Tuning a nanobody against a putative 2OG-Fe(II) oxygenase

The starting design is a nanobody that sits against a putative 2OG-Fe(II) oxygenase from Acaryochloris, mainly through its CDR2 region. Every structure and binding outcome here is computed rather than measured.

Target sequence: MSINAQSNVEYKVINQQVYNIQLMDRQVETKIQFVSENPNDATISKYVALEHCFSDQECDTIETYFSQVKAMTGEVGGKSVHKATRDSTLHWLRLNDHPDSVWIYEKIMHHVAQVNAENWQFRLDGFESSIQLTEYEPGGHYTWHQDIGSRRSGLRKLSVSVQLSDPETYVGGGLELHATQKPVMMPRSRGTLVIFPSYTLHRVTAMTEGTRRALVTWIGGLEAYR

Starting nanobody: EVQLVESGGGLVQAGGSLRLSCAASGSTIRRYLVGWYRQAPGKQRVVVASIARFVPPEYSNSVKGRFTISRDNAKNTVYLQMNSLKPEDTAVYYCWLYRGPDDNYWGQGTQVTVSS

Backbone model:
Amino acid sequence: MSINAQSNVEYKVINQQVYNIQLMDRQVETKIQFVSENPNDATISKYVALEHCFSDQECDTIETYFSQVKAMTGEVGGKSVHKATRDSTLHWLRLNDHPDSVWIYEKIMHHVAQVNAENWQFRLDGFESSIQLTEYEPGGHYTWHQDIGSRRSGLRKLSVSVQLSDPETYVGGGLELHATQKPVMMPRSRGTLVIFPSYTLHRVTAMTEGTRRALVTWIGGLEAYR
Amino acid sequence: EVQLVESGGGLVQAGGSLRLSCAASGSTIRRYLVGWYRQAPGKQRVVVASIARFVPPEYSNSVKGRFTISRDNAKNTVYLQMNSLKPEDTAVYYCWLYRGPDDNYWGQGTQVTVSS
């Protein structure tokens, strides 16, 4: 199972192995982690993590939008929610307001399409909503949940998270997936792109210091649900 | 040479409907962000609606629920269906194609006038 490289960060993914992936005229060593619970079906992954998928410069560019987009209290099911369940600030990065952000959408879709073709083969139609920029400060968290629901969120197939903050600048705030018998902490390195089926139980652990910024979005495929 | 040609504007009574069209030539619209802006007399040009590949349509708050953007990639044309029109919708409506920061294009505009 392999993914051909087209950028500075490309991956081959097999059962928590690290691969060197040749990009054009240079090699890039990238740590890739995924877990399969069915050893006879190694193409069905529980998640994919692509470390350094976004460069430090790209992460810096994305972070500039946090000051440009109206902040909102974190939501569950499209409504503001009690802080015991989710304590975060979110910003919706809309193309109407920031057309120069279209490259972010395109880059995410590029990787999602490749990863989906090799792992899940869900029928995807595109983004379910605008990209959400999330911010967690001390006390910030999001309890165990799934990203699918009964209305528009029921159209989600894949959830996407991009780690934007330097992991040395905060404590807590880890993205944790309960995709196996024990929860697995996702890599925290800057620019890591994590893709997982939207039915996967996951959380953001409580923040104790600093600020964690991430980009989250959802890909649906959903003419069939109308 | 990229060209955008709007049509479908005109005079309409409040509560009425109009459908704007924008035919593109010299570039496909399929892969790019396309949309509609409007400029009321004495005001700045502002976004009304946009649509991109893989991204659902987006609308300004003042037109949500009343306007619908769509496109026909085979005809290389983007549309704006405007329902429940109000006098404050009176403006010149411009089609817009965004291919990059220094690579975007405007139509000549089409006048929409909504009488009370």

Residues are numbered sequentially along each chain, not by an antibody scheme. In CDR2, F54 lies against target M109 and G126 and forms a backbone-to-backbone hydrogen bond with target F127. Binder V55 meets target L95 and Y105, while P56 rests on target F127 and S129. Binder S50, E58 and Y59 supply hydrogen bonds around the target's R94–N96 loop, and framework V47 touches target N96. Finally, L33 in CDR1 and W96 and Y98 in CDR3 gather around target P99.

1. Q: Does R53L+P57I leave the target bound more firmly than the starting design does? A: No, less firmly, the prediction says. Neither CDR2 residue has a steady target contact beforehand, yet the variant cannot be placed reliably. Proline restricts the backbone, so losing it may loosen the loop, but the contacts do not explain the result.

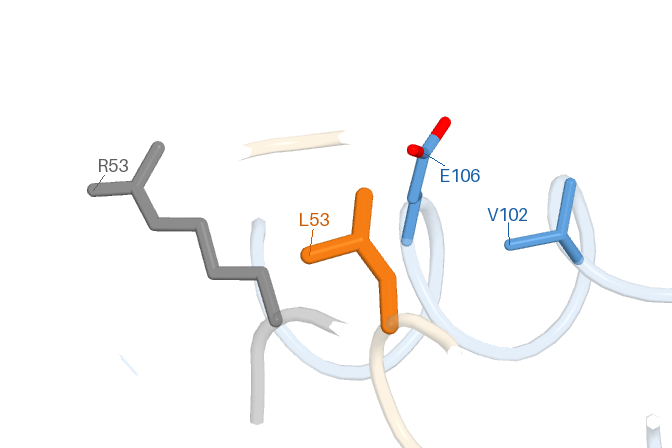
R53L overlaid on the earlier pose near target V102 and E106, with the old side chain gray, the new one orange and target residues blue. Only one of the repeated predictions is pictured each time, with dashes for its possible hydrogen bonds; the text goes by what most predictions agree on, which may be fewer bonds.

2. Q: Is binding increased, decreased or unchanged by R53L+N104S? A: Predicted binding is decreased. Like R53, binder N104 in CDR3 makes no lasting contact in the starting design, which is still the current lead. The variant has no dependable binding position, and no direct interaction accounts for the decline.

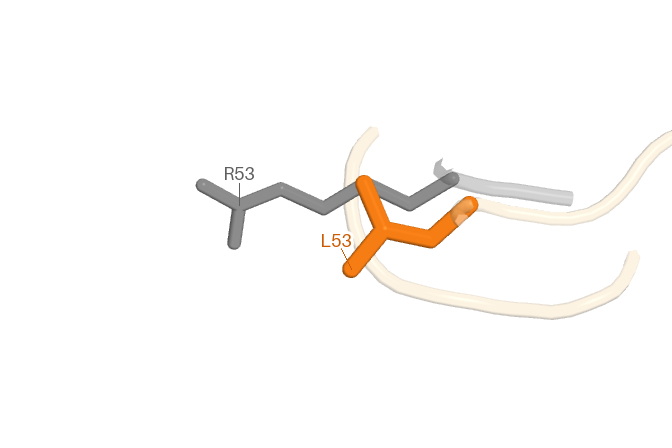
R53L overlaid on the earlier pose, with no target residue close enough to draw.

3. Q: Is R30S+R53L a stronger or weaker binder than the current lead? A: Weaker, as modelled. Two arginines go, one each from CDR1 and CDR2, and the placement becomes uncertain. The nanobody loses positive charge, but neither arginine holds the target steadily, so the cause is unclear.

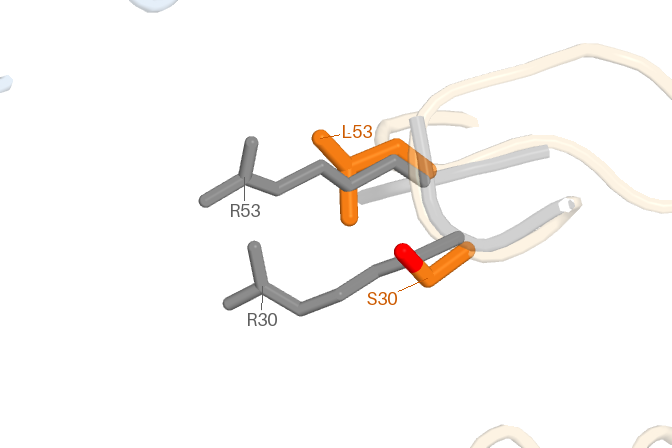
R30S and R53L overlaid on the earlier pose, with no target residue in drawing range.

4. Q: Does V55I+Y98N hold the target more firmly than the current lead? A: No, the expected hold is less firm. In the lead, V55 nestles against target L95 and Y105, and Y98 covers target P99. The variant finds no convincing fit. Isoleucine may crowd the first site, or the small, polar asparagine may be a poor replacement for a ring lying against proline.

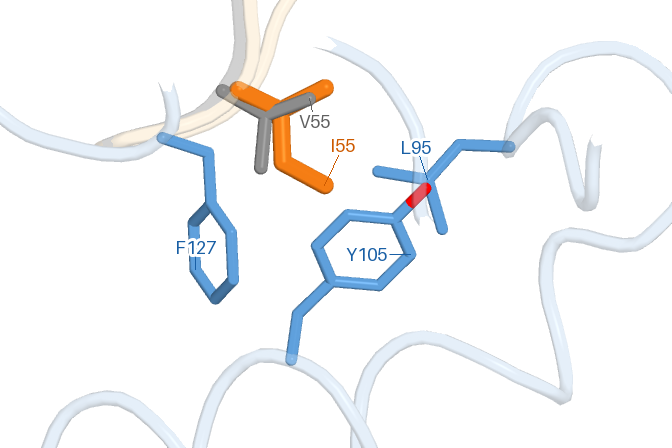
V55I overlaid on the earlier pose beside target L95, Y105 and F127.

5. Q: Does F54I+Y59V increase binding, decrease it or leave it unchanged? A: It decreases computed binding. F54 normally meets target M109, G126 and F127, and the backbone of Y59 bonds to target R94. The variant's contacts cannot be assigned with confidence. Both substitutions replace a ring with a side chain that branches near the backbone, which could disturb packing and hydrogen bond geometry.

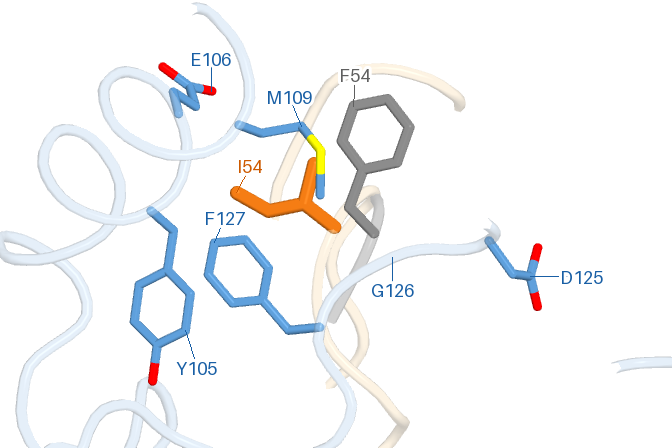
F54I overlaid on the earlier pose among target Y105, E106, M109 and D125–F127.

6. Q: Is F54Y+P56S stronger or weaker than the current lead? A: It is predicted to be weaker. Binder F54 and P56 both lie along the target's G126–S129 stretch, and no reliable arrangement emerges once they change. Tyrosine may bring a hydroxyl too near the nonpolar target M109, while serine gives up proline's rigid ring.

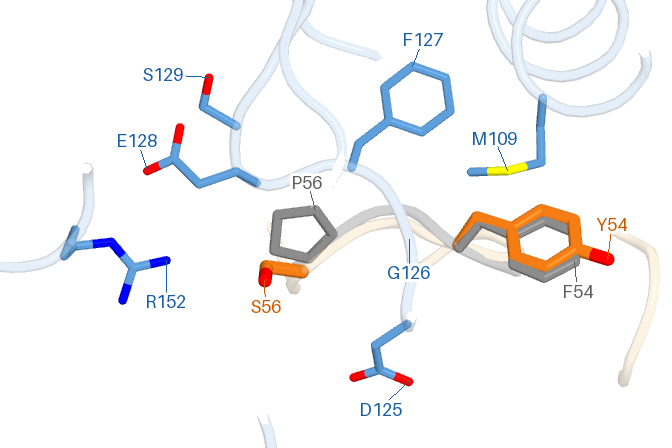
F54Y and P56S overlaid on the earlier pose near target M109, D125–S129 and R152.

7. Q: Does A52L+R53L leave the target bound more firmly than the current lead does? A: Yes, far more firmly in the prediction. Binder A52 only grazes target L95, whereas L52 settles against both L95 and V102. Binder L33 also gains target V102, and V55 gains target F127. Position 53 has no steady contact before or after. The larger leucine at 52 plausibly completes a hydrophobic cluster, though neither substitution is tested alone. Both carry forward in the new lead.

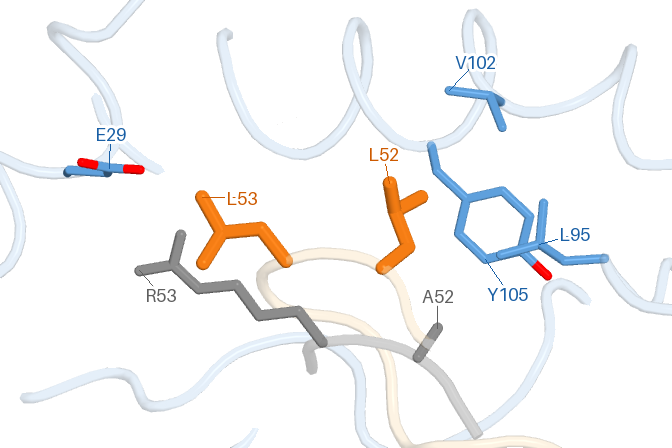
A52L and R53L with target E29, L95, V102 and Y105.

8. Q: How does E58I+Y59D classify: binding increased, decreased or unchanged? A: Greatly decreased, as computed. Binder E58 lies against target R94 and L95 and hydrogen-bonds to S130 and the backbone of L95 and N96. Y59 only brushes target N96 in this lead. The variant has no trustworthy placement. Isoleucine's side chain cannot form glutamate's hydrogen bonds, a likely cost, though the new aspartate may also contribute.

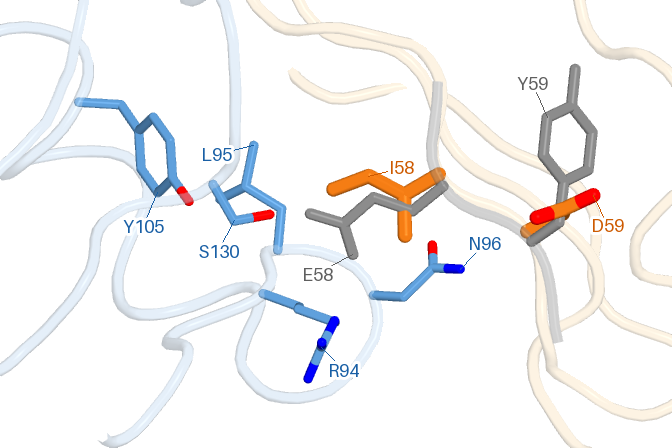
E58I and Y59D with target R94, L95, N96, Y105 and S130.

9. Q: Is P56T+Y59H a stronger or weaker binder than the current lead? A: Weaker, by prediction. P56 fits against target F127, E128 and S129, but threonine merely skims the first two. Histidine at binder position 59 touches target N96 as lightly as tyrosine does. The contacts therefore suggest lost proline packing as the cause, without isolating it.

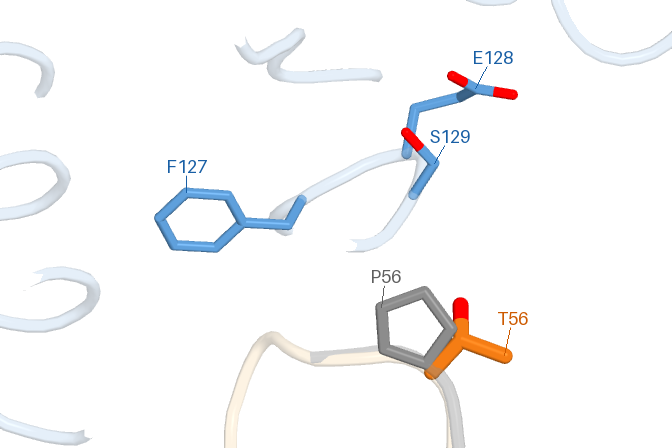
P56T with target F127, E128 and S129.

10. Q: Does D102G+N104S hold the target more firmly than the current lead? A: Yes, the modelled hold is firmer. Neither CDR3 position has a steady target contact before or after, so the contacts offer no explanation. Removing a negative charge or changing the loop's flexibility might help indirectly. Both substitutions join A52L+R53L in the current lead.

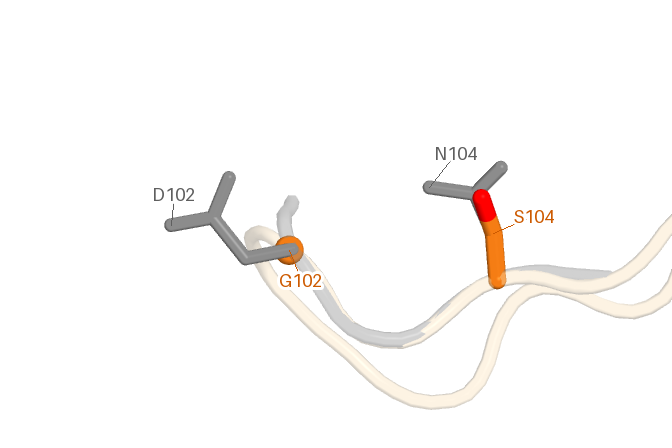
D102G and N104S, with the old binder overlaid on the new pose and no target residue close enough to draw.

11. Q: Is binding increased, decreased or unchanged by V55G+Y98F? A: Predicted binding is sharply decreased. In the lead, V55 sits among target L95, Y105 and F127, while Y98 spans target P99, D100 and V102. The variant cannot be positioned with confidence. Glycine probably leaves a hydrophobic gap and a floppier loop, and although phenylalanine keeps the ring at 98, the missing hydroxyl could matter too.

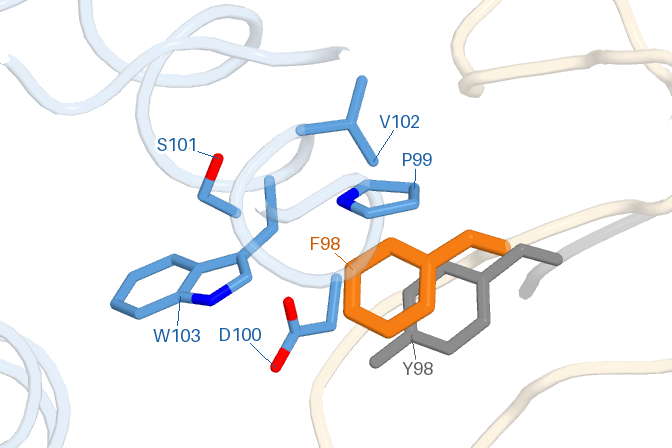
Y98F with target P99, D100, S101, V102 and W103.

12. Q: Is L52F+Y98M stronger or weaker than the current lead? A: Much weaker, as computed. F52 keeps leucine's contacts with target L95 and V102 and also reaches E106. M98 retains target P99 and V102 but loses D100. A bulky ring beside a charged glutamate may fit poorly, and flexible methionine may cover the surface less well than tyrosine. Reaching another residue does not guarantee a better interface.

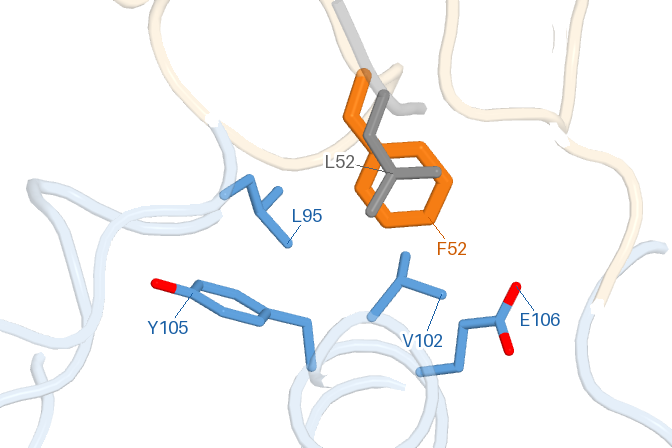
L52F with target L95, V102, Y105 and E106.

13. Q: Does L52K+F54I leave the target bound more firmly than the current lead does? A: No, far less firmly in the model. L52 rests on target L95 and V102, and F54 on target Y19, M109 and G126. No dependable fit remains after the change. Burying lysine's charge among nonpolar side chains would be costly, and losing the ring at 54 may add to the penalty.

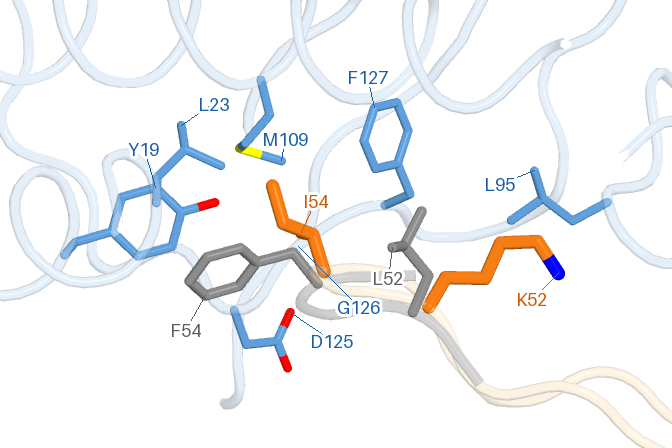
L52K and F54I overlaid on the earlier pose near target Y19, L23, L95, M109 and D125–F127.

14. Q: Does F54I+Y59R increase binding, decrease it or leave it unchanged? A: A large decrease is predicted. I54 keeps the backbone bond to target F127 and lies against M109 and F127, but loses Y19 and G126. R59 lacks tyrosine's backbone bond to target R94 and only grazes N96. The nanobody shifts, with E58 now leaning on target N96 and L52 leaving target V102. Either substitution could be unsettling the wider CDR2 fit.

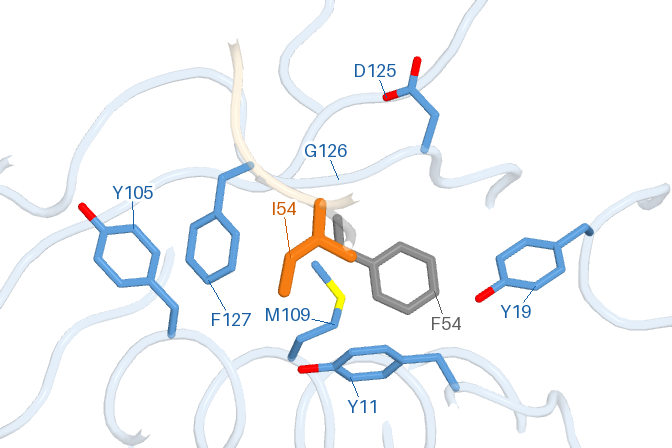
F54I with target Y11, Y19, Y105, M109 and D125–F127.

15. Q: Is L52A+V55I a stronger or weaker binder than the current lead? A: It is expected to be far weaker. Back at alanine, position 52 loses target V102 and hardly reaches L95. The nanobody moves, and its L33 also loses target V102. I55 keeps valine's partners, target L95, Y105 and F127. This reverses much of the packing gained in design 7 and supports a role for L52, although isoleucine may share the blame.

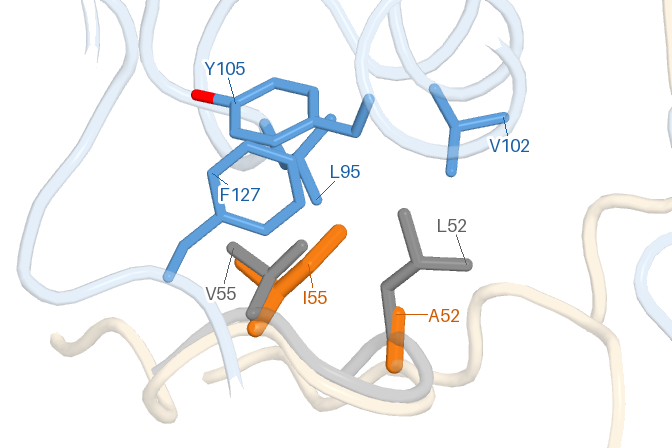
L52A and V55I with target L95, V102, Y105 and F127.

16. Q: Does L33F+V55I hold the target more firmly than the current lead? A: No, the computed hold is much less firm. L33 fits against target L95, P99 and V102, and V55 meets that same L95. With both enlarged, the binding position is uncertain. Overcrowding of an already filled patch is a reasonable guess.

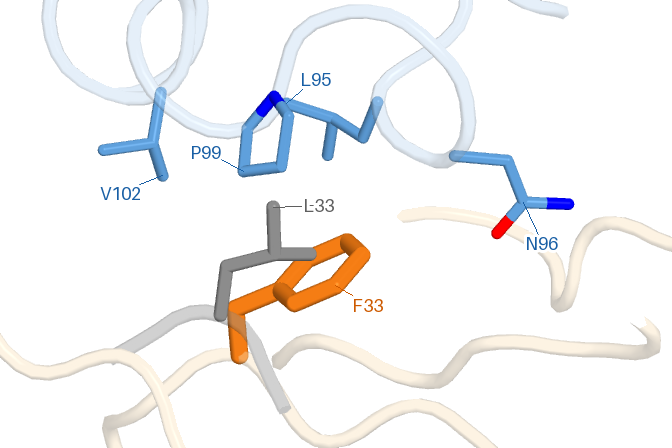
L33F with target L95, N96, P99 and V102.

17. Q: Is binding increased, decreased or unchanged by S50V+Y98L? A: Modelled binding is greatly decreased. S50 hydrogen-bonds to target N96, and Y98 lies across target P99, D100 and V102. The variant yields no reliable complex. Valine lacks serine's hydroxyl and leucine lacks tyrosine's flat face, so either loss could be responsible.

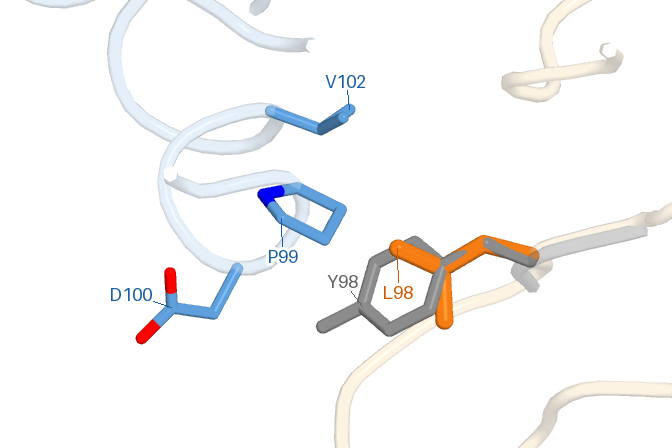
Y98L overlaid on the earlier pose beside target P99, D100 and V102.

The best design overall is design 10, which carries A52L+R53L+D102G+N104S. It is predicted to bind far better than the starting nanobody, and its interface is modelled with confidence.

Final nanobody: EVQLVESGGGLVQAGGSLRLSCAASGSTIRRYLVGWYRQAPGKQRVVVASILLFVPPEYSNSVKGRFTISRDNAKNTVYLQMNSLKPEDTAVYYCWLYRGPGDSYWGQGTQVTVSS

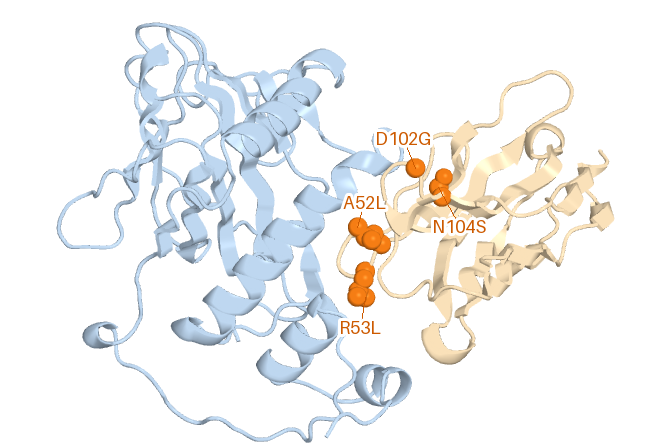
The whole final complex, with the target pale blue, the binder pale orange and side chains that differ from the start as orange spheres.

So what does this target want? The predictions favor a closely fitted hydrophobic cluster around target L95, V102, Y105 and F127, supplied by binder L33, L52 and V55. Beside it they favor phenylalanine at 54, with its backbone bond to target F127, and proline at 56 along target F127–S129. The target's R94–N96 loop is served by hydrogen bonds from a small serine at 50, glutamate at 58 and the backbone of Y59, with binder V47 alongside. Aromatic binder residues W96 and Y98 cover target P99. Away from the contacts, the binder pair G102 and S104 is favored for reasons that remain unclear.

The predictions argue against designs that shrink, enlarge or charge the finished hydrophobic cluster, replace the rings at 54, 56 or 98, or put nonpolar side chains at 50 or 58. Because every design changes two residues together, these preferences for single positions remain inferences.